# Reading a nanobody interface on an Arthrobacter Hpt domain

The starting design was a nanobody modelled against a mostly helical face of an Hpt domain-containing protein from Arthrobacter.

Target sequence: MTAVKERQITRTLTSAAALNELSEQMGREAVRQFVGNYIHMWNGRFERLVTALEEPDYPGAMDVVLSIKISSQMAGALRLAGYALIAQDMVRAADHAGLVSLLDPLQRCGEDTVRALSESLSRL

Starting nanobody: QLQLVESGGGLVQAGGSLRLSCTASGSVGGSGWFRQGPGKEREFVAYIIVKNGNTYYADSVKGRFTISRDNAKNTLYLQMNSLKSEDTAVYYCAALGRGRKRRLVWGKGTRVTVSS

The predicted pose of the binder on its target:
């Protein structure tokens, strides 16, 4: 399987409601720190995935994909979380061709997400 | 900055063969071929991992296409046999660069037209 499952990926990039809910649970300053760390870590997470695919190291790939999924769900990064879910399935299946095919849209989505969250962060 | 240069595209009759080449200006960890047909999204064709030589193919090309690599020349090849009209596309070389910015890098593409 090498095609991206577009029907399972939400078109919504980020959710303000998710960040508002998190802010009510943790407080505004804690959310600011969480989002700031999320933004800071994105490039490193993507680089870890690329490195894992070059080995290949599927346990390492799974570790980073889960990190992307969980942190994205918490940050309201809905589209990136959707890509991470697809990547998770591909790692479970050892679908290398699918994972390589996913790298370009995943990286683009991550860059767009970081940009959107940076703008949101500046308003907190 | 990693650069990829494709060559070998052209016009060929159905059932024919072509060999595509892609030379990289720097070290890569893996490399492969993608294609974009008229009115379609870019799709995966084939990939090879540099470290272990493992190859991967899209179902639509298995048995007809062979990916290979000359590590000394830093050159990736795609041997395309038994070409069909549905193989008509712009073929792009892609590679995972080795360096500080690890990302997928793309060539400019080489056009393959299969006449039926």
């Amino acid at each position: 399987m090498t095609a991206v499952k577009e029907r399972q990926i939400t078109r919504t990039l980020t959710s303000a409601a998710a960040l508002n809910e998190l802010s009510e649970q943790m407080g505004r300053e804690a959310v600011r720190q969480f989002v700031g760390n999320y933004i800071h870590m994105w490039n490193g997470r993507f680089e870890r995935l690329v490195t894992a695919l070059e080995e290949p190291d599927y346990p390492g790939a799974m570790d980073v994909v889960l990190s992307i999924k969980i942190s994205s769900q918490m940050a309201g990064a809905l589209r990136l979380a959707g890509y991470a879910l697809i990547a998770q399935d591909m790692v479970r299946a050892a679908d290398h061709a699918g994972l390589v095919s996913l790298l370009d849209p995943l990286q683009r989505c991550g860059e767009d997400t970081v940009r959107a969250l940076s703008e949101s962060l500046s308003r907190l | 900055q990693l650069q990829l240069v494709e060559s070998g595209g052209g016009l060929v009759q159905a059932g024919g063969s072509l060999r595509l080449s892609c030379t990289a200006s720097g070290s890569v960890g893996g490399s492969g071929w993608f294609r974009q047909g008229p009115g379609k999204e870019r799709e995966f064709v084939a990939y090879i991992i540099v470290k272990n030589g493992n190859t991967y193919y899209a179902d639509s090309v298995k048995g007809r296409f062979t990916i290979s690599r000359d590590n000394a020349k830093n050159t990736l090849y795609l041997q395309m046999n038994s070409l069909k009209s549905e193989d008509t596309a712009v073929y792009y070389c892609a590679a995972l660069g080795r360096g500080r910015k690890r990302r997928l890098v793309w060539g400019k593409g080489t056009r393959v037209t299969v006449s039926s």

All structures and binding outcomes here were computed, and none was measured. Numbering is sequential along each chain and follows no antibody scheme.

The binder's Phe34, Phe44, Tyr47 and Tyr56 covered the target's His96, Ala97, Val100 and Ser101, while binder Trp106 rested on target Asp104. Binder Ile49 and Leu96 added aliphatic packing. Binder Lys51 and Arg102 formed salt bridges with target Glu55 and Glu54, respectively.

## I49N and L96F

In the start, which was the first template, binder Ile49 touched target Pro56 and His96, and binder Leu96 touched target Val50, Glu54 and Leu103. With I49N and L96F, predicted affinity declined. No reliable pose emerged, so either the polar amide or the bulky ring may have been responsible.

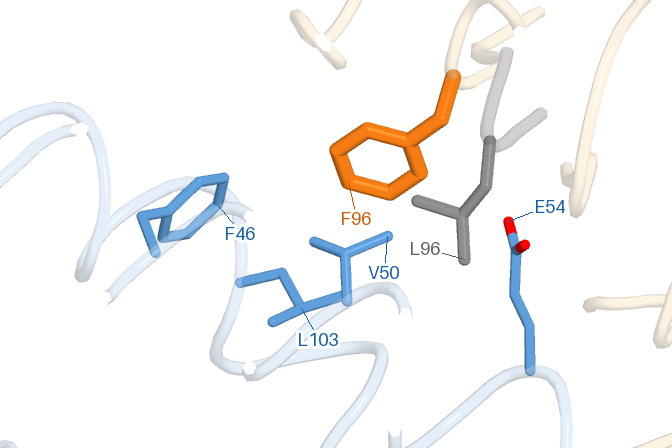
L96F near target Phe46, Val50, Glu54 and Leu103, with the old side chain gray, the new one orange and target residues blue. Throughout, dashed lines are the polar contacts of just the one model drawn; the description keeps to bonds found in a majority of the models.

## Y47K and R100H

Binder Tyr47 lay against target His96 and Val100, whereas binder Arg100 only grazed target Glu47. Y47K and R100H greatly reduced modelled target engagement and left the pose uncertain. Trading a packed ring for a flexible, charged chain seemed the likelier cost.

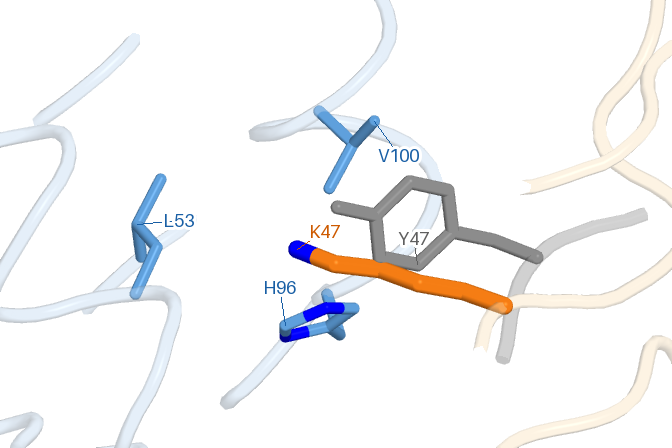
Y47K near target Leu53, His96 and Val100.

## G29S and L96I

Binder Gly29 scarcely reached target Glu54, which binder Leu96 contacted along with target Val50 and Leu103. All told, the design with G29S and L96I was predicted to bind more strongly, and it became the template.

Ser29 hydrogen-bonded to target Glu54, as did binder Tyr47 and the backbone of binder Gly30. These bonds may have outweighed two losses: the contact from position 96 to target Leu103, and binder Arg102's salt bridge.

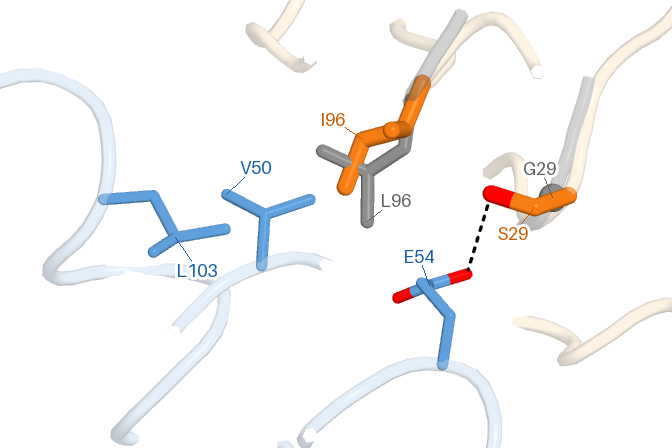
L96I and G29S near target Val50, Glu54 and Leu103.

## I49V

Binder Ile49 now touched target Glu54, Pro56 and His96. I49V, which removed one carbon, helped predicted binding and was carried forward.

Val49 kept only the Glu54 contact. Elsewhere, binder Arg42 gained a salt bridge to target Asp104, though it also approached the like-charged target Arg108, and binder Phe44 replaced Phe34 against target Val100. The benefit may have come from this wider resettling.

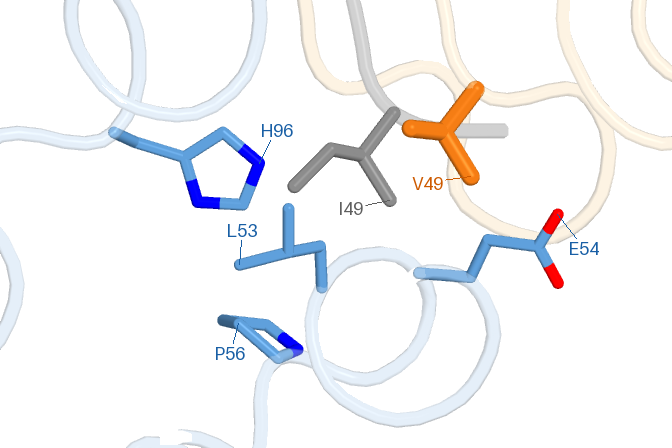
I49V near target Leu53, Glu54, Pro56 and His96.

## Y56A and L104S

Binder Tyr56 covered target His96 and Ala97. Binder Leu104 leaned on target Leu103 and Asp104 and made a backbone hydrogen bond to target Gln107. Taken together, Y56A and L104S appeared to disfavor modelled binding strongly. The design found no dependable pose, plausibly because both edits removed packing surface.

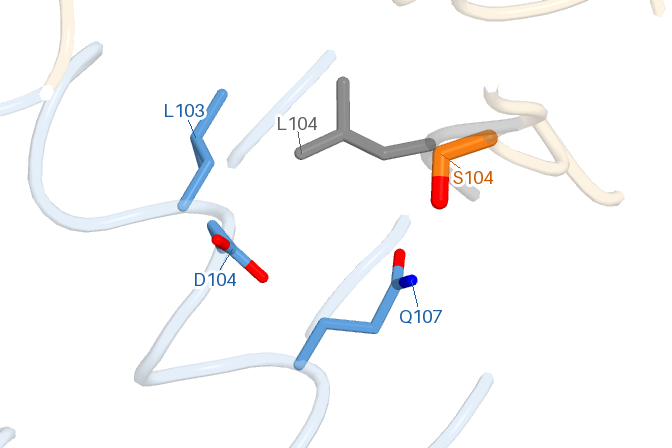
L104S laid onto the template's pose, near target Leu103, Asp104 and Gln107.

## V49I and I96R

Binder Val49 touched target Glu54, and binder Ile96 touched target Val50. The design with V49I and I96R lost much of its predicted affinity and could not be placed reliably. Isoleucine had served at 49 before, so suspicion fell on putting a long, charged arginine against a nonpolar valine.

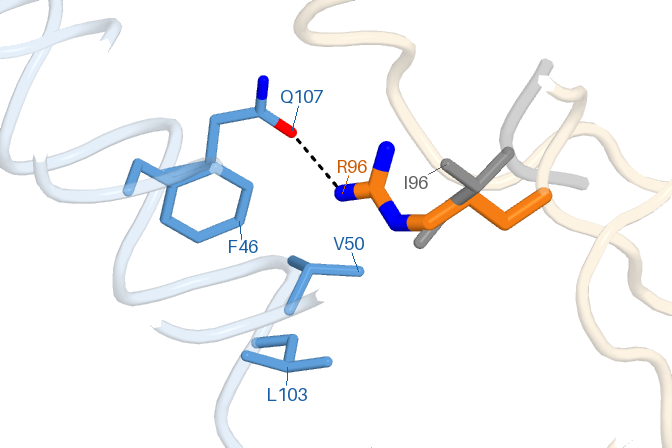
I96R near target Phe46, Val50, Leu103 and Gln107.

## N52D and L104P

Binder Asn52 hydrogen-bonded to the backbone of target Glu54, while binder Leu104 met target Leu103, Asp104 and Gln107. With N52D and L104P, computed affinity fell far below the template's, and the pose was unresolved. Either edit could have hurt: aspartate brought negative charge toward an acidic patch, and proline constrained the backbone and removed its amide hydrogen.

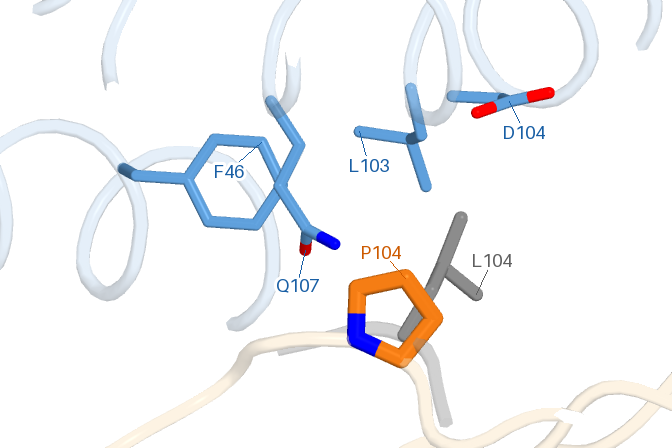
L104P laid onto the template's pose, near target Phe46, Leu103, Asp104 and Gln107.

## G30S and K101G

Binder Gly30 brushed target Glu54, and binder Lys101 made a backbone hydrogen bond to target Glu47. G30S and K101G improved predicted target engagement, and both were kept.

Ser30 packed against target Glu54 and hydrogen-bonded to it, a plausible source of the gain, although the edits were not separated. Gly101 preserved the backbone bond, which needed no side chain.

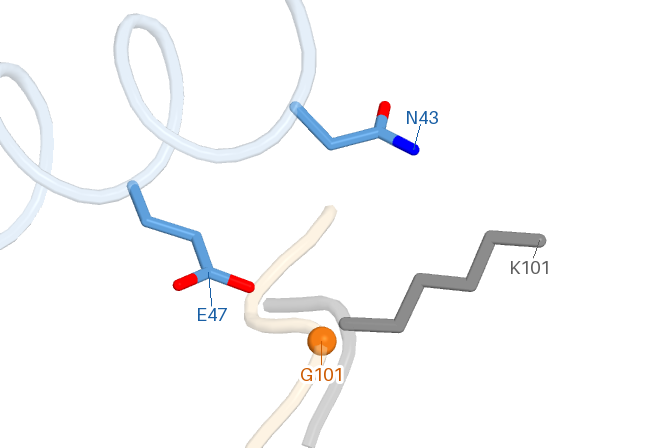
K101G near target Asn43 and Glu47.

## V49I, I96V and R100E

The binder's Val49 and Ile96 touched target Glu54 and Val50, respectively, and binder Arg100 skimmed target Glu47. Overall, the design with V49I, I96V and R100E was expected to bind more strongly, and it became the template.

Ile49 and Val96 kept the same partners, Glu100 made no lasting contact, and binder Asn52 lost its hydrogen bond. These contacts did not explain the gain.

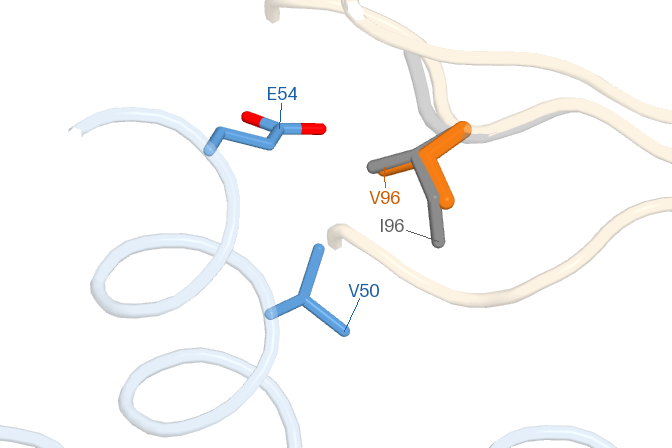
I96V near target Val50 and Glu54.

## I49V and R103S

Binder Ile49 rested on target Glu54. Binder Arg103 lay along target Gln107 and Glu111, forming a salt bridge with the latter. I49V and R103S hurt predicted binding badly.

Val49 still touched Glu54, but Ser103 hardly reached target Phe46 and Gln107. Since I49V alone had helped an earlier template, the loss of arginine's charge and packing was the likelier cause.

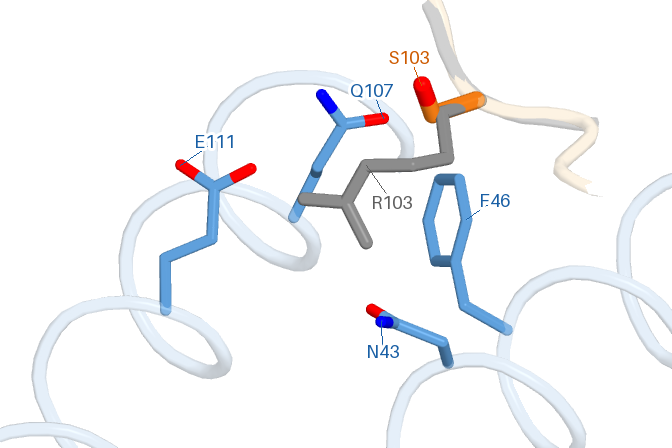
R103S near target Asn43, Phe46, Gln107 and Glu111.

## L104D

Binder Leu104 packed against target Leu103 and Asp104, with a backbone bond to target Gln107. Taken on its own, L104D appeared to disfavor computed binding strongly.

The nanobody adopted a different pose, in which its new aspartate formed salt bridges with target Arg45 and Arg48 and touched target Ser67. A carboxylate probably suited neither the leucine nor the aspartate at the original site. New salt bridges were thus no guarantee of a better design.

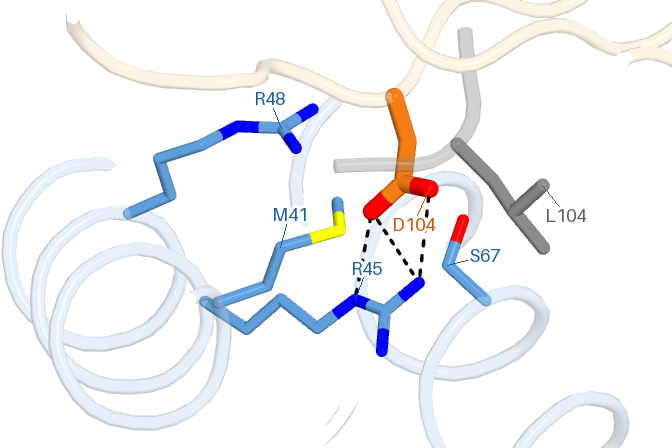
L104D with the template laid onto the new pose, near target Met41, Arg45, Arg48 and Ser67.

## Y47I, Y56D and L104Y

The binder's Tyr47 touched target Val100, its Tyr56 target His96 and Ala97, and its Leu104 target Leu103, Asp104 and Gln107. The design with Y47I, Y56D and L104Y lost a great deal of predicted affinity and had no trustworthy pose. Removing both existing rings may have undone their packing, though the larger residue at 104 could have contributed.

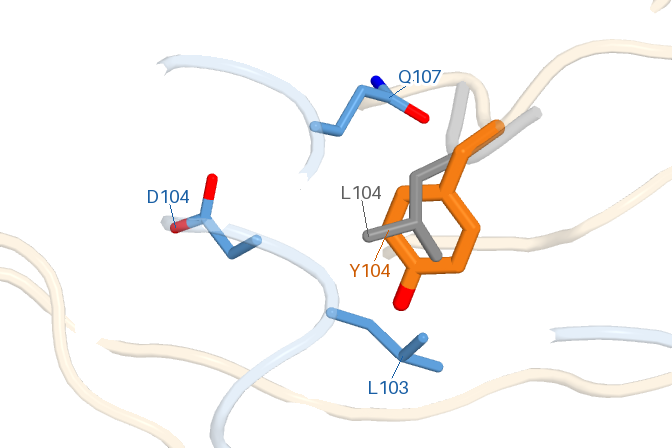
L104Y laid onto the template's pose, near target Leu103, Asp104 and Gln107.

## V96Y, E100R and G101D

Binder Val96 sat on target Val50, binder Glu100 had no steady partner, and binder Gly101 grazed target Glu47. With V96Y, E100R and G101D, modelled affinity declined steeply and no clear pose remained. Earlier templates had tolerated Arg100, which suggested crowding by tyrosine or repulsion between the new aspartate and target Glu47.

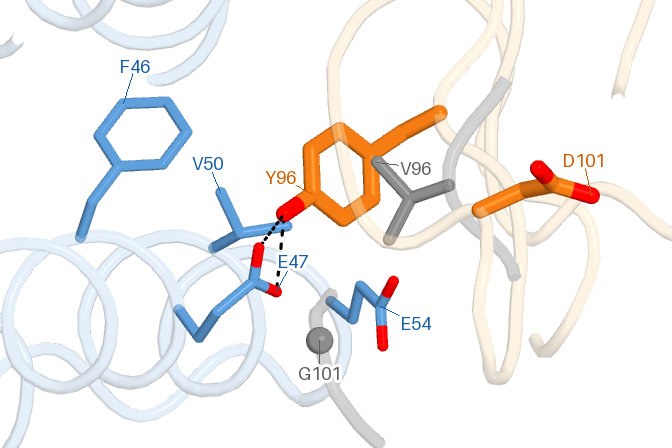
V96Y and G101D near target Phe46, Glu47, Val50 and Glu54.

## S30N and R102Q

Binder Ser30 hydrogen-bonded to target Glu54. Binder Arg102, again salt-bridged to that glutamate, also touched target Glu47 and hydrogen-bonded to target Thr51. S30N and R102Q sharply reduced predicted engagement, leaving the placement in doubt. Neutral glutamine could not supply a salt bridge, and asparagine may have fitted poorly where serine had been.

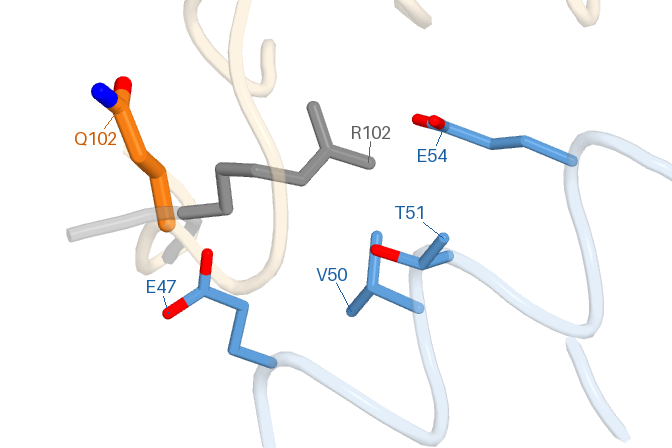
R102Q laid onto the template's pose, near target Glu47, Val50, Thr51 and Glu54.

## S29K and V96F

Binder Ser29 hydrogen-bonded to target Glu54, and binder Val96 contacted target Val50. All told, the design with S29K and V96F was predicted to bind far more weakly, with no settled pose. This fitted a size limit at 96, although losing the serine hydroxyl may also have mattered.

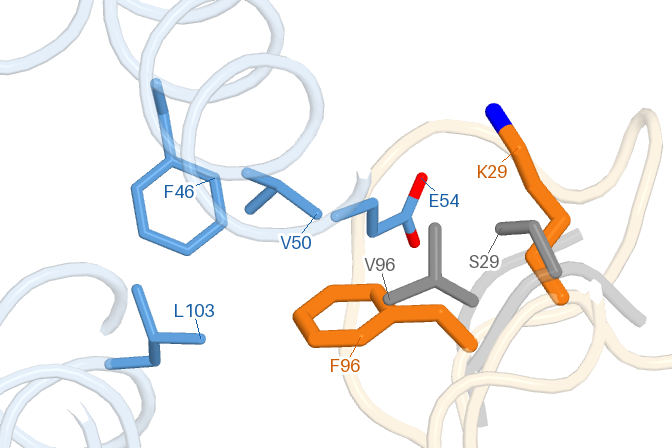
V96F and S29K near target Phe46, Val50, Glu54 and Leu103.

## R102Y, R103K and L104F

Binder Arg102 and Arg103 formed salt bridges with target Glu54 and Glu111, while binder Leu104 lay on target Leu103 and Asp104. R102Y, R103K and L104F hurt predicted binding.

Tyr102 packed against target Glu47, Val50 and Thr51 without arginine's salt bridge or hydrogen bond. Lys103 kept its salt bridge but lost its packing, and Phe104 retained leucine's contacts. Binder Arg42 also lost its salt bridge, so weaker charge pairing was a plausible cause.

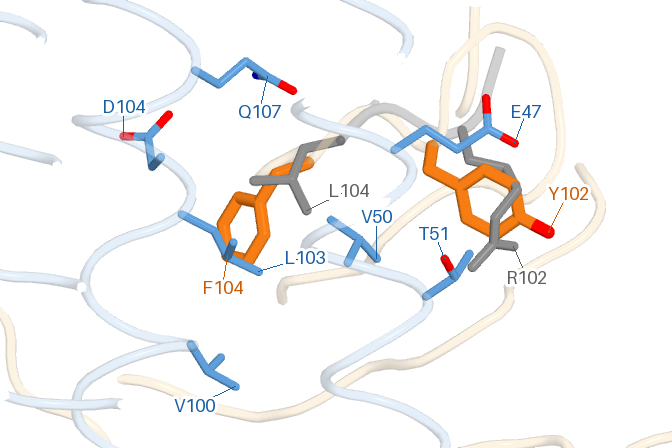
R102Y and L104F near target Glu47, Val50, Thr51, Val100, Leu103, Asp104 and Gln107.

## R102G and R103S

Binder Arg102 engaged target Glu47, Thr51 and Glu54, and binder Arg103 engaged target Gln107 and Glu111. As a pair, R102G and R103S appeared to disfavor modelled binding heavily. No convincing pose was found, probably because neither replacement had the reach or charge to pair with the glutamates.

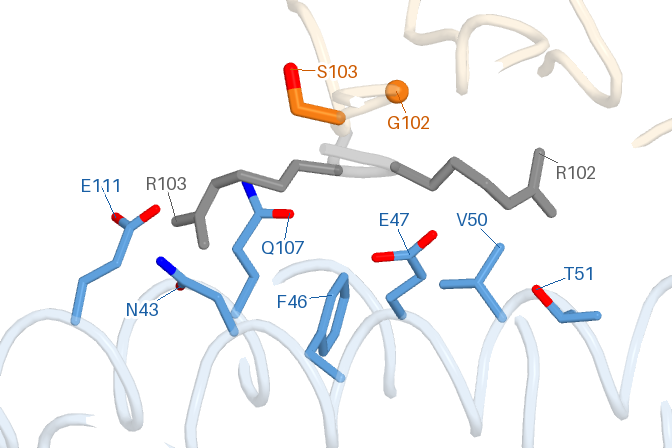
R102G and R103S laid onto the template's pose, near target Asn43, Phe46, Glu47, Val50, Thr51, Gln107 and Glu111.

## The best design and what the target favored

The template made by V49I, I96V and R100E was the best overall, with predicted binding far better than the start's. Its net edits were G29S, G30S, L96V, R100E and K101G.

Final nanobody: QLQLVESGGGLVQAGGSLRLSCTASGSVSSSGWFRQGPGKEREFVAYIIVKNGNTYYADSVKGRFTISRDNAKNTLYLQMNSLKSEDTAVYYCAAVGRGEGRRLVWGKGTRVTVSS

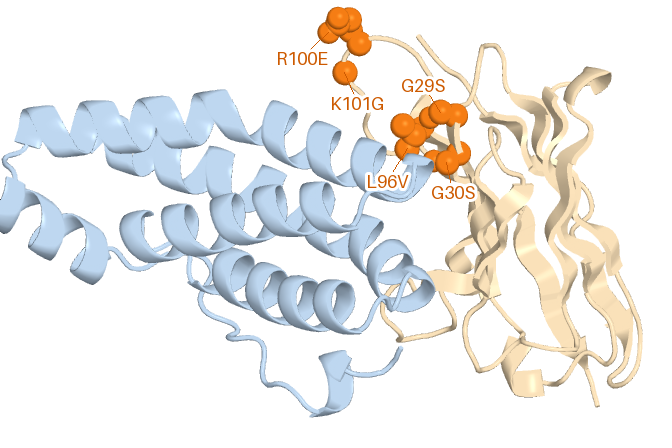
The whole final complex, with the target pale blue, the binder pale orange and side chains that differ from the start as orange spheres.

The predictions favored a binder that met the target's glutamates with hydrogen-bond donors and positive charge: serines at 29 and 30 and arginine at 102 for target Glu54, and arginine at 103 for target Glu111. For packing, they favored valine or isoleucine at binder positions 49 and 96, tyrosines at 47 and 56 over the target's His96 to Val100 stretch, and leucine at 104 against target Leu103.

The clearest thing to avoid was aspartate at binder position 104, the only unfavorable edit tested alone. Combined edits also argued against serine or proline there, aromatic or charged residues at binder position 96, and the loss of the binder's Tyr47, Tyr56, Arg102 or Arg103.